A proline lodged in a helix is the most distinctive residue of this site on the archaeal small ribosomal subunit protein eS6. An alanine, an arginine and a threonine lie close by, with isoleucines and acidic residues in the surrounding loops.

The target sequence is: MTKFKVIISDPKNGTSKVIELEEARATPLIGRRIGEIIDGTIVDMPAYKLLIRGGSDSDGVPMRPNVHGGGRRKVILSGGAGFNPKRKGERRRKTVRGDIITDEIVQINTKIIEKPKKPIEKN

The binder is a nanobody, which starts as: EVQLLESGGGEVQPGGSLRLSCAASGFTVSSSIMSWYRQAPGKQREWVSVINKEGKTNYAESVKGRFTISRDNAKNTLYLQMSSLRAEDTAVYYCARYNKAKRSPSGFSWGQGTLVTVKP

Here is the predicted structure of the unmutated complex.
């Protein structure tokens, strides 16, 4: 069963909420990439626009925007310390996921970038 | 074995209507999550509508109130009734079946598409 926990952050209010999407409700997100803007109707927020920021799979492996594709890859991250005695390389290999949402993802992080325009005082 | 064949596309004037059909074989449409997607020239494929196994529907905001997804289980066919068509609805429309089984890379089976052109 495909199920996404979608975290929707409102950067102007400093708040967030969580919506769970299952099966048919989840399918519009499959195939989308980090950085894409999605229709808020998908999460019961009509007239909103949301930006996909990232996500993670069931093992907690995070998505990265600079890794293309929908699968896990091992990447070597550079260490910032120039001086580590004894061990190198073991902490540098990190499993990440590509930038495409697949049915293996369980959490999707989004932020609100557009709200419904309901002018009360002025435009 | 799963096959999806779209039909019903064509040219239409703004404000016009079309009904797209998607004949399915190799599975029963009522046993799957069925969707319509579209791809305009130079754009990525975008979701249009979905109908779940229980018949509950949902729509992209841009088409809500103008498009209706439905199915005919006796004919094993998915439909998209499009009305009040606009130039921005011009696209190749794809019927899609979603099956969570991991036999395909994304769980989707796609038809070859049918072109809808709304003349300016």
């Amino acid at each position: 069963m495909t199920k996404f926990k979608v975290i929707i952050s409102d950067p102007k209010n400093g708040t967030s909420k969580v919506i769970e999407l299952e099966e048919a409700r989840a399918t519009p997100l499959i195939g989308r990439r980090i950085g894409e803007i999605i229709d808020g109707t998908i999460v019961d927020m009509p007239a909103y626009k949301l930006l996909i920021r990232g996500g993670s799979d069931s093992d907690g492996v995070p998505m990265r925007p600079n890794v293309h594709g929908g699968g896990r890859r091992k990447v070597i991250l550079s260490g910032g310390a120039g001086f580590n005695p004894k061990r190198k390389g073991e902490r540098r290999r990190k499993t990440v996921r590509g930038d495409i949402i697949t049915d293996e993802i369980v959490q999707i992080n989004t932020k609100i970038i557009e709200k419904p325009k309901k002018p009360i005082e002025k435009n | 074995e799963v096959q999806l064949l779209e039909s019903g596309g064509g040219e239409v004037q703004p404000g016009g209507s079309l009904r797209l059909s998607c004949a399915a074989s190799g599975f029963t449409v009522s046993s799957s999550i069925m969707s319509w997607y579209r791809q305009a020239p130079g754009k990525q494929r975008e979701w249009v509508s979905v109908i779940n196994k229980e018949g509950k529907t949902n729509y992209a905001e841009s088409v809500k109130g103008r498009f209706t997804i439905s199915r005919d289980n006796a004919k094993n066919t998915l439909y998209l009734q499009m009305s009040s068509l606009r130039a921005e609805d011009t696209a190749v429309y794809y019927c899609a079946r979603y099956n969570k089984a991991k036999r395909s890379p994304s769980g989707f089976s796609w038809g070859q598409g049918t072109l809808v052109t709304v003349k300016p």

All structures and effects on binding described here come from a computer model's assessment of the interface, and none is measured. Edits are always to the binder, and each trial is compared with the current lead, the best design so far.

The first trial is K102L, in the binder's CDR3 loop. The starting design cannot be placed reliably on the target, so the lysine has no assignable partners. The variant is inferior by the score. Its placement is just as uncertain, leaving no contacts to explain the result.

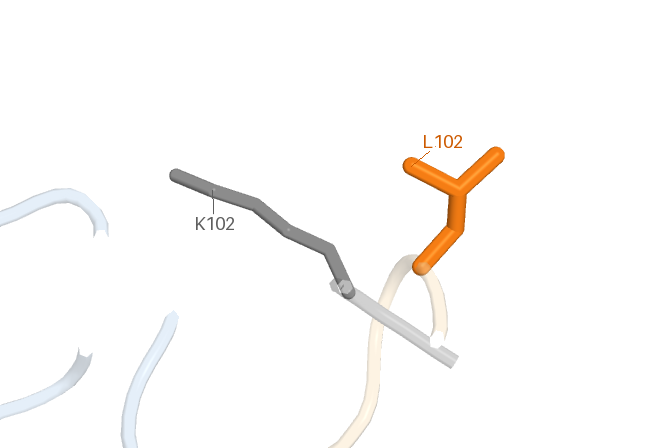
K102L, with the old side chain in gray and the new in orange; target residues, blue in close-ups, are too distant to appear here. Only one of the repeated predictions is pictured each time, with dashes for its possible hydrogen bonds; the discussion ignores those that don't recur across predictions.

F108E puts an acid in place of a CDR3 phenylalanine whose contacts are likewise unknown. By the score, this is inferior to the start. No dependable binding geometry emerges, so the cost of losing the ring cannot be separated from that of adding a charge.

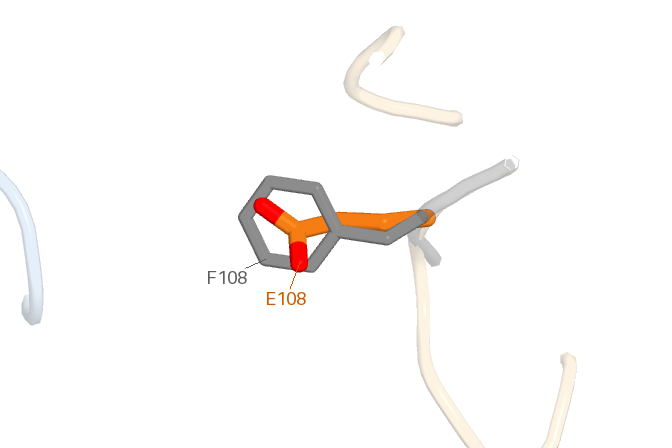
F108E, with no target residue near enough to draw.

In CDR2, Y59T exchanges a tyrosine, also without defined partners, for the smaller threonine. The result is superior by the score and becomes the current lead. The binder now takes a credible position, with T59 grazing target T41. So faint a contact explains little, and removing the bulky ring may matter more.

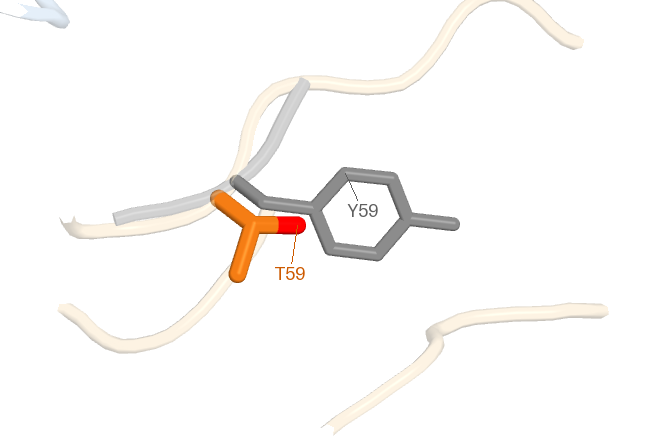
Y59T, with no target residue in drawing range.

K102E reverses the charge of a lysine that has no consistent target partner in the current lead. The variant proves far inferior by the score, and its placement becomes uncertain. Repulsion from nearby target D103 is plausible, although it would not explain the earlier result with neutral leucine. The positive charge itself may be useful.

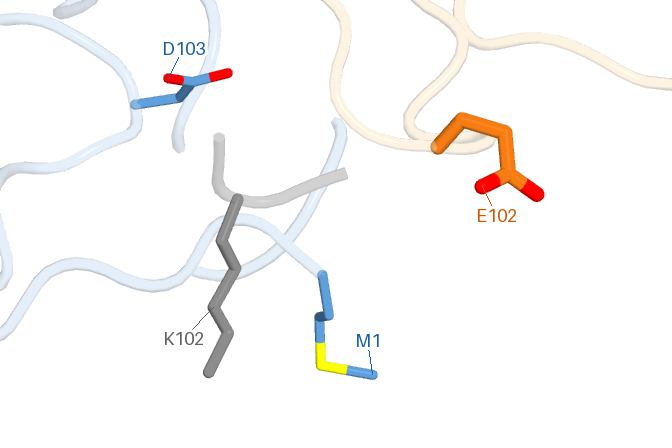
K102E, overlaid on the earlier design's pose beside target M1 and D103.

K102A+F108Y shortens that lysine and adds a hydroxyl to the phenylalanine, which rests against target I30. The pair is far inferior by the score, with no reliable arrangement on the target. A hydroxyl may suit this nonpolar contact poorly, but the lost charge could equally be responsible.

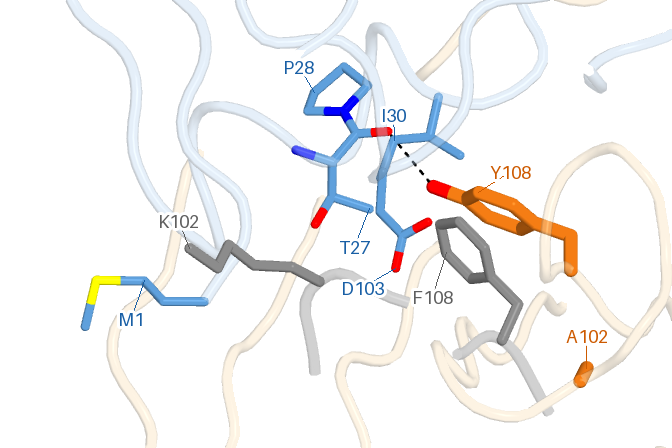
K102A+F108Y, with target M1, T27, P28, I30 and D103.

N58Y enlarges a CDR2 asparagine that only brushes target R25, T41 and I42. Superior by the score, it joins Y59T in the current lead. The tyrosine lies against target A24 and R25, and binder V50 gains a contact with A24. A broad ring probably covers the alanine methyl and the arginine's hydrocarbon stem better than a short amide can.

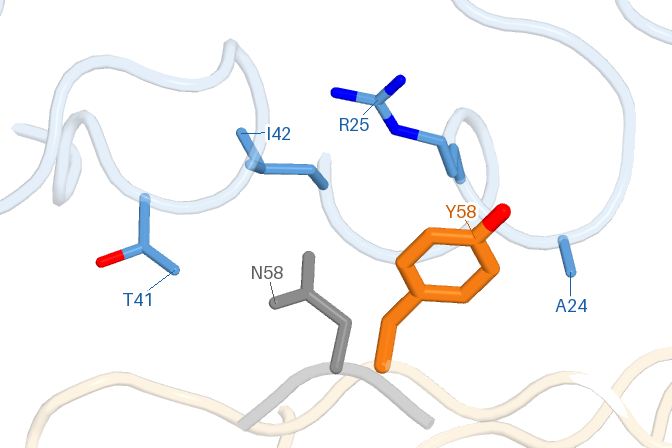
N58Y, with target A24, R25, T41 and I42.

N52F introduces a ring at another CDR2 asparagine, this one at the edge of target A24. The score places it far below the current lead. The binder no longer has a well-defined position, which suggests that there is too little room here for phenylalanine.

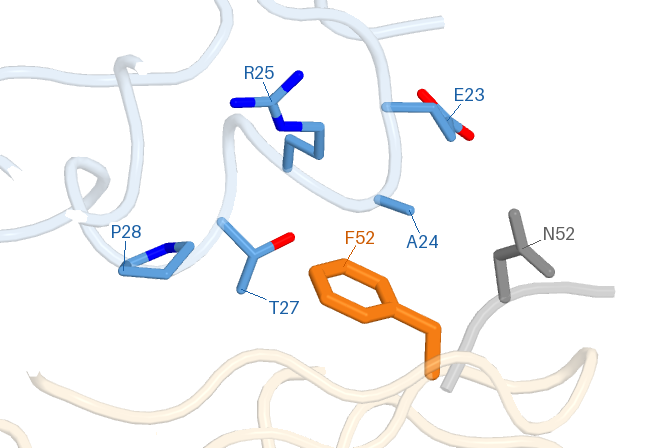
N52F, with target E23, A24, R25, T27 and P28.

Y58V+T59Y removes the ring lying on target A24 and R25 and restores tyrosine where threonine skims target T41. This combination is far inferior by the score and cannot be placed with confidence. It removes two earlier favorable edits at once, so either change or both may contribute.

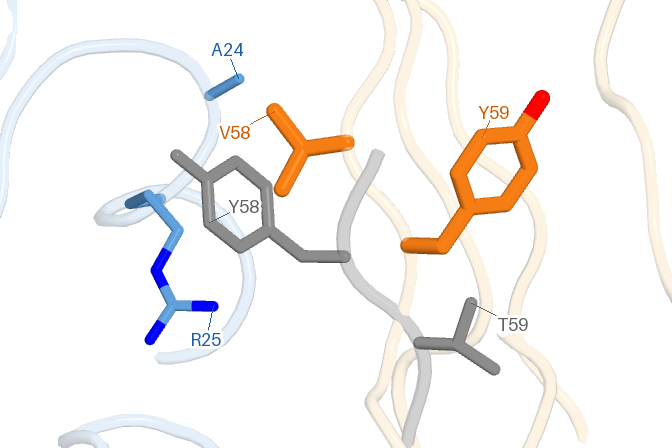
Y58V+T59Y, with target A24 and R25.

Y58F takes only the hydroxyl from the tyrosine that covers target A24 and R25. The two designs are about level by the score, and the current lead keeps tyrosine. Phenylalanine preserves both contacts, implying that the ring does most of the work.

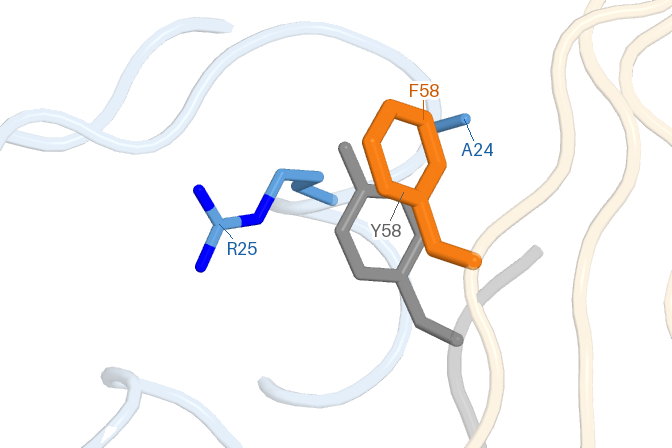
Y58F, with target A24 and R25.

N52S shrinks the asparagine that lightly touches target A24. The variant is superior by the score, and serine is carried forward. Its contact with A24 is equally marginal, so no new interaction accounts for the gain. Taken with the phenylalanine result, this suggests a tight space that favors a small side chain.

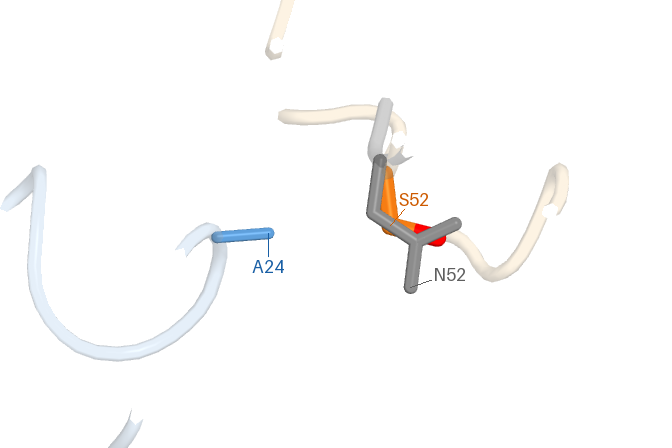
N52S, with target A24.

V50M+K100N alters a CDR2 valine resting on target A24 and a CDR3 lysine that lies against target D103 and hydrogen bonds to its backbone. By the score, the pair is far inferior. Methionine reaches target A24, R25 and P28, while asparagine only skims target M1, T2 and D103. Binder R45 and F108 gain contacts, but hydrogen bonds from binder E61 to target T41 and from binder Y98 to target T2 disappear. The polar losses seem to outweigh the added packing, though neither edit is isolated.

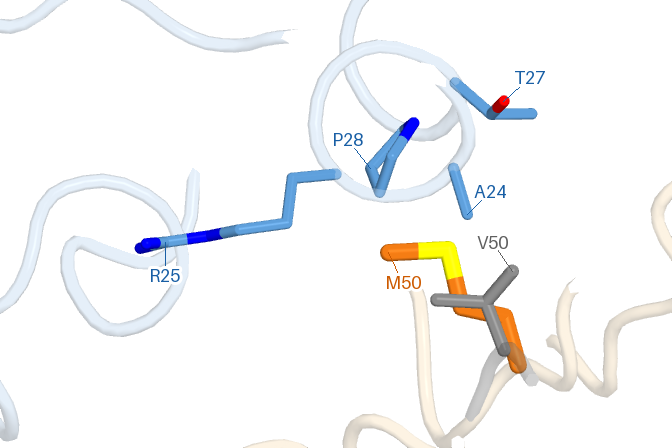
V50M, with target A24, R25, T27 and P28.

I33L+K100R changes a CDR1 isoleucine touching target E23, A24 and T27, together with the lysine bonded to target D103. Both edits are conservative, yet the variant is far inferior by the score. Leucine keeps E23 and A24 but misses T27, which binder Y98 also loses. Arginine leaves D103 for target M1 and T2 and a salt bridge with target E23. These and other new contacts apparently fail to replace the original ones, and either edit could be the cause.

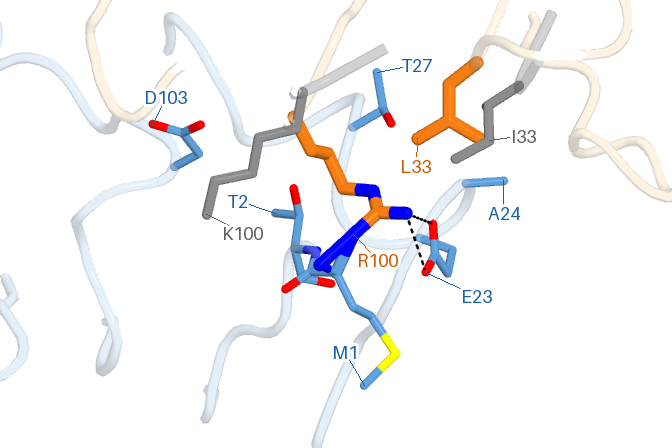
I33L+K100R, with target M1, T2, E23, A24, T27 and D103.

Y58H substitutes histidine for the tyrosine, which in the current lead leans on target R25. It comes out inferior by the score. Histidine still meets R25, so the partners alone do not explain the drop. Its smaller, more polar ring may offer a poorer packing surface than tyrosine or phenylalanine.

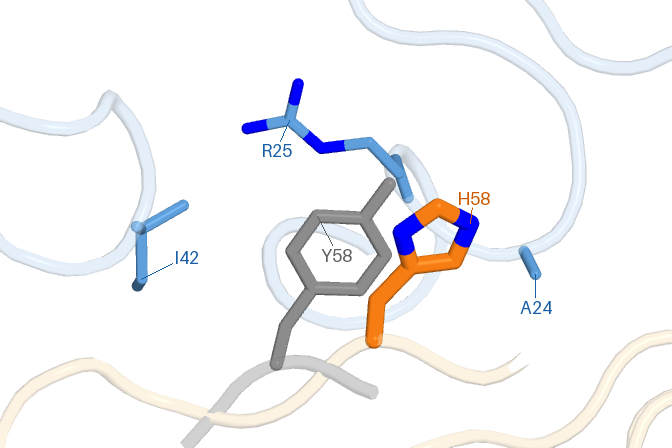
Y58H, with target A24, R25 and I42.

Y98N replaces a CDR3 tyrosine that hydrogen bonds to target T2 and D103 and presses against target T2, T27 and I30. The variant is far inferior by the score. Asparagine retains only glancing contact with T27 and I30, and binder K100 loses its bond to the D103 backbone. Binder V50 and F108 take over from I33 against target T27. Tyrosine probably suits this position because its ring covers nonpolar surface while carrying a hydroxyl to partners beyond an asparagine's reach.

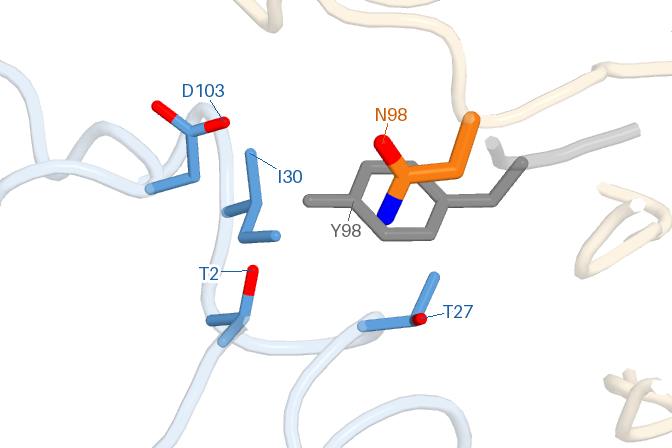
Y98N, with target T2, T27, I30 and D103.

I33Y places an aromatic ring where isoleucine meets target E23, A24 and T27. This too is far inferior by the score. Tyrosine holds E23 and A24 but, like leucine, misses T27. Binder Y58 and E61 gain contacts, while binder K100 again loses its backbone bond to target D103. Isoleucine's compact shape, branched close to the main chain, may fit this helix especially well.

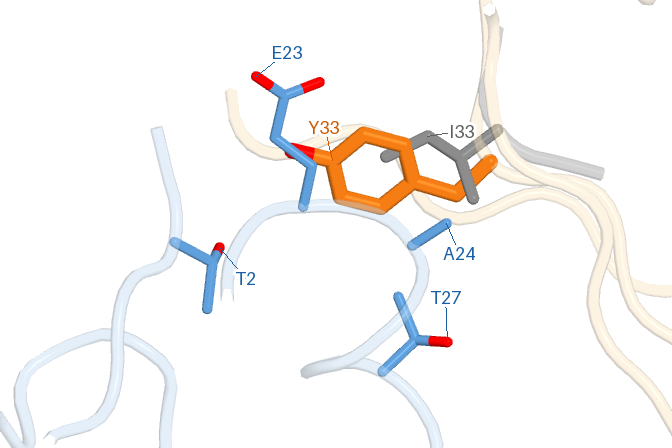
I33Y, with target T2, E23, A24 and T27.

V50P+T59D changes the valine on target A24 and the threonine at the fringe of target T41. The pair is superior by the score and becomes the current lead. Proline keeps the A24 contact, aspartate remains marginal at T41, and binder Y58 now also reaches target I42. A small adjustment of CDR2 may seat the tyrosine better, but neither edit can be credited alone.

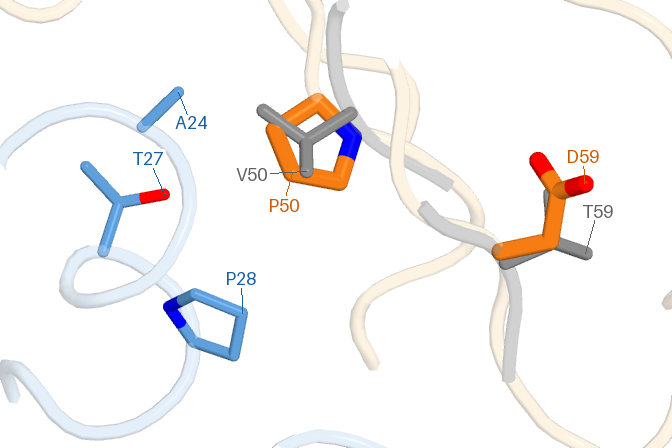
V50P+T59D, with target A24, T27 and P28.

The best design overall carries V50P+N52S+N58Y+Y59D. It is far superior to the start by the score, and its interface is predicted with moderate confidence.

Its sequence is: EVQLLESGGGEVQPGGSLRLSCAASGFTVSSSIMSWYRQAPGKQREWVSPISKEGKTYDAESVKGRFTISRDNAKNTLYLQMSSLRAEDTAVYYCARYNKAKRSPSGFSWGQGTLVTVKP

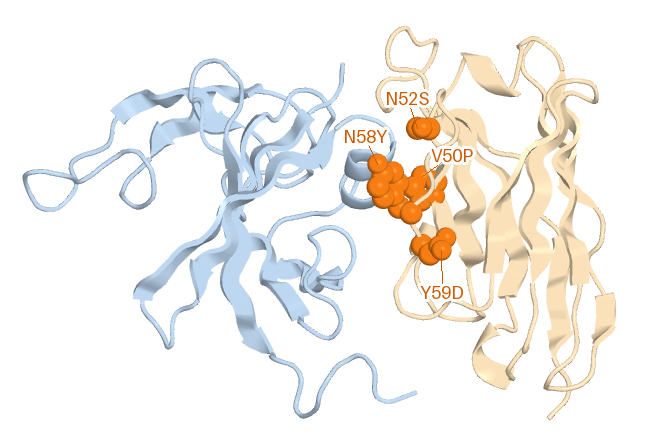
The final complex, with the target in pale blue, the binder in pale orange and side chains that differ from the start as orange spheres.

The predictions favor a binder that covers the target's helix with closely fitted nonpolar side chains and hydrogen bonds to the loops around it. Binder I33 meets target E23, A24 and T27, and a tyrosine or phenylalanine at binder position 58 covers target A24 and R25. Nearby, the binder does best with compact residues: serine at 52, and proline at 50 paired with aspartate at 59. In CDR3, Y98 bonds to target T2 and D103, K100 holds the D103 backbone, and F108 rests on target I30. Binder K102 outperforms its tested replacements despite lacking a steady contact. The framework adds W47 against target P28 and I42, and E61 bonded to target T41 and the A47 backbone, although no trial tests these two.

The predictions argue against large rings at binder positions 33, 52 and 59, histidine at 58, a short side chain at 98, and acids at 102 or 108. They also give little reward for extra contacts gained at the expense of the CDR3 hydrogen bonds to target T2 and D103.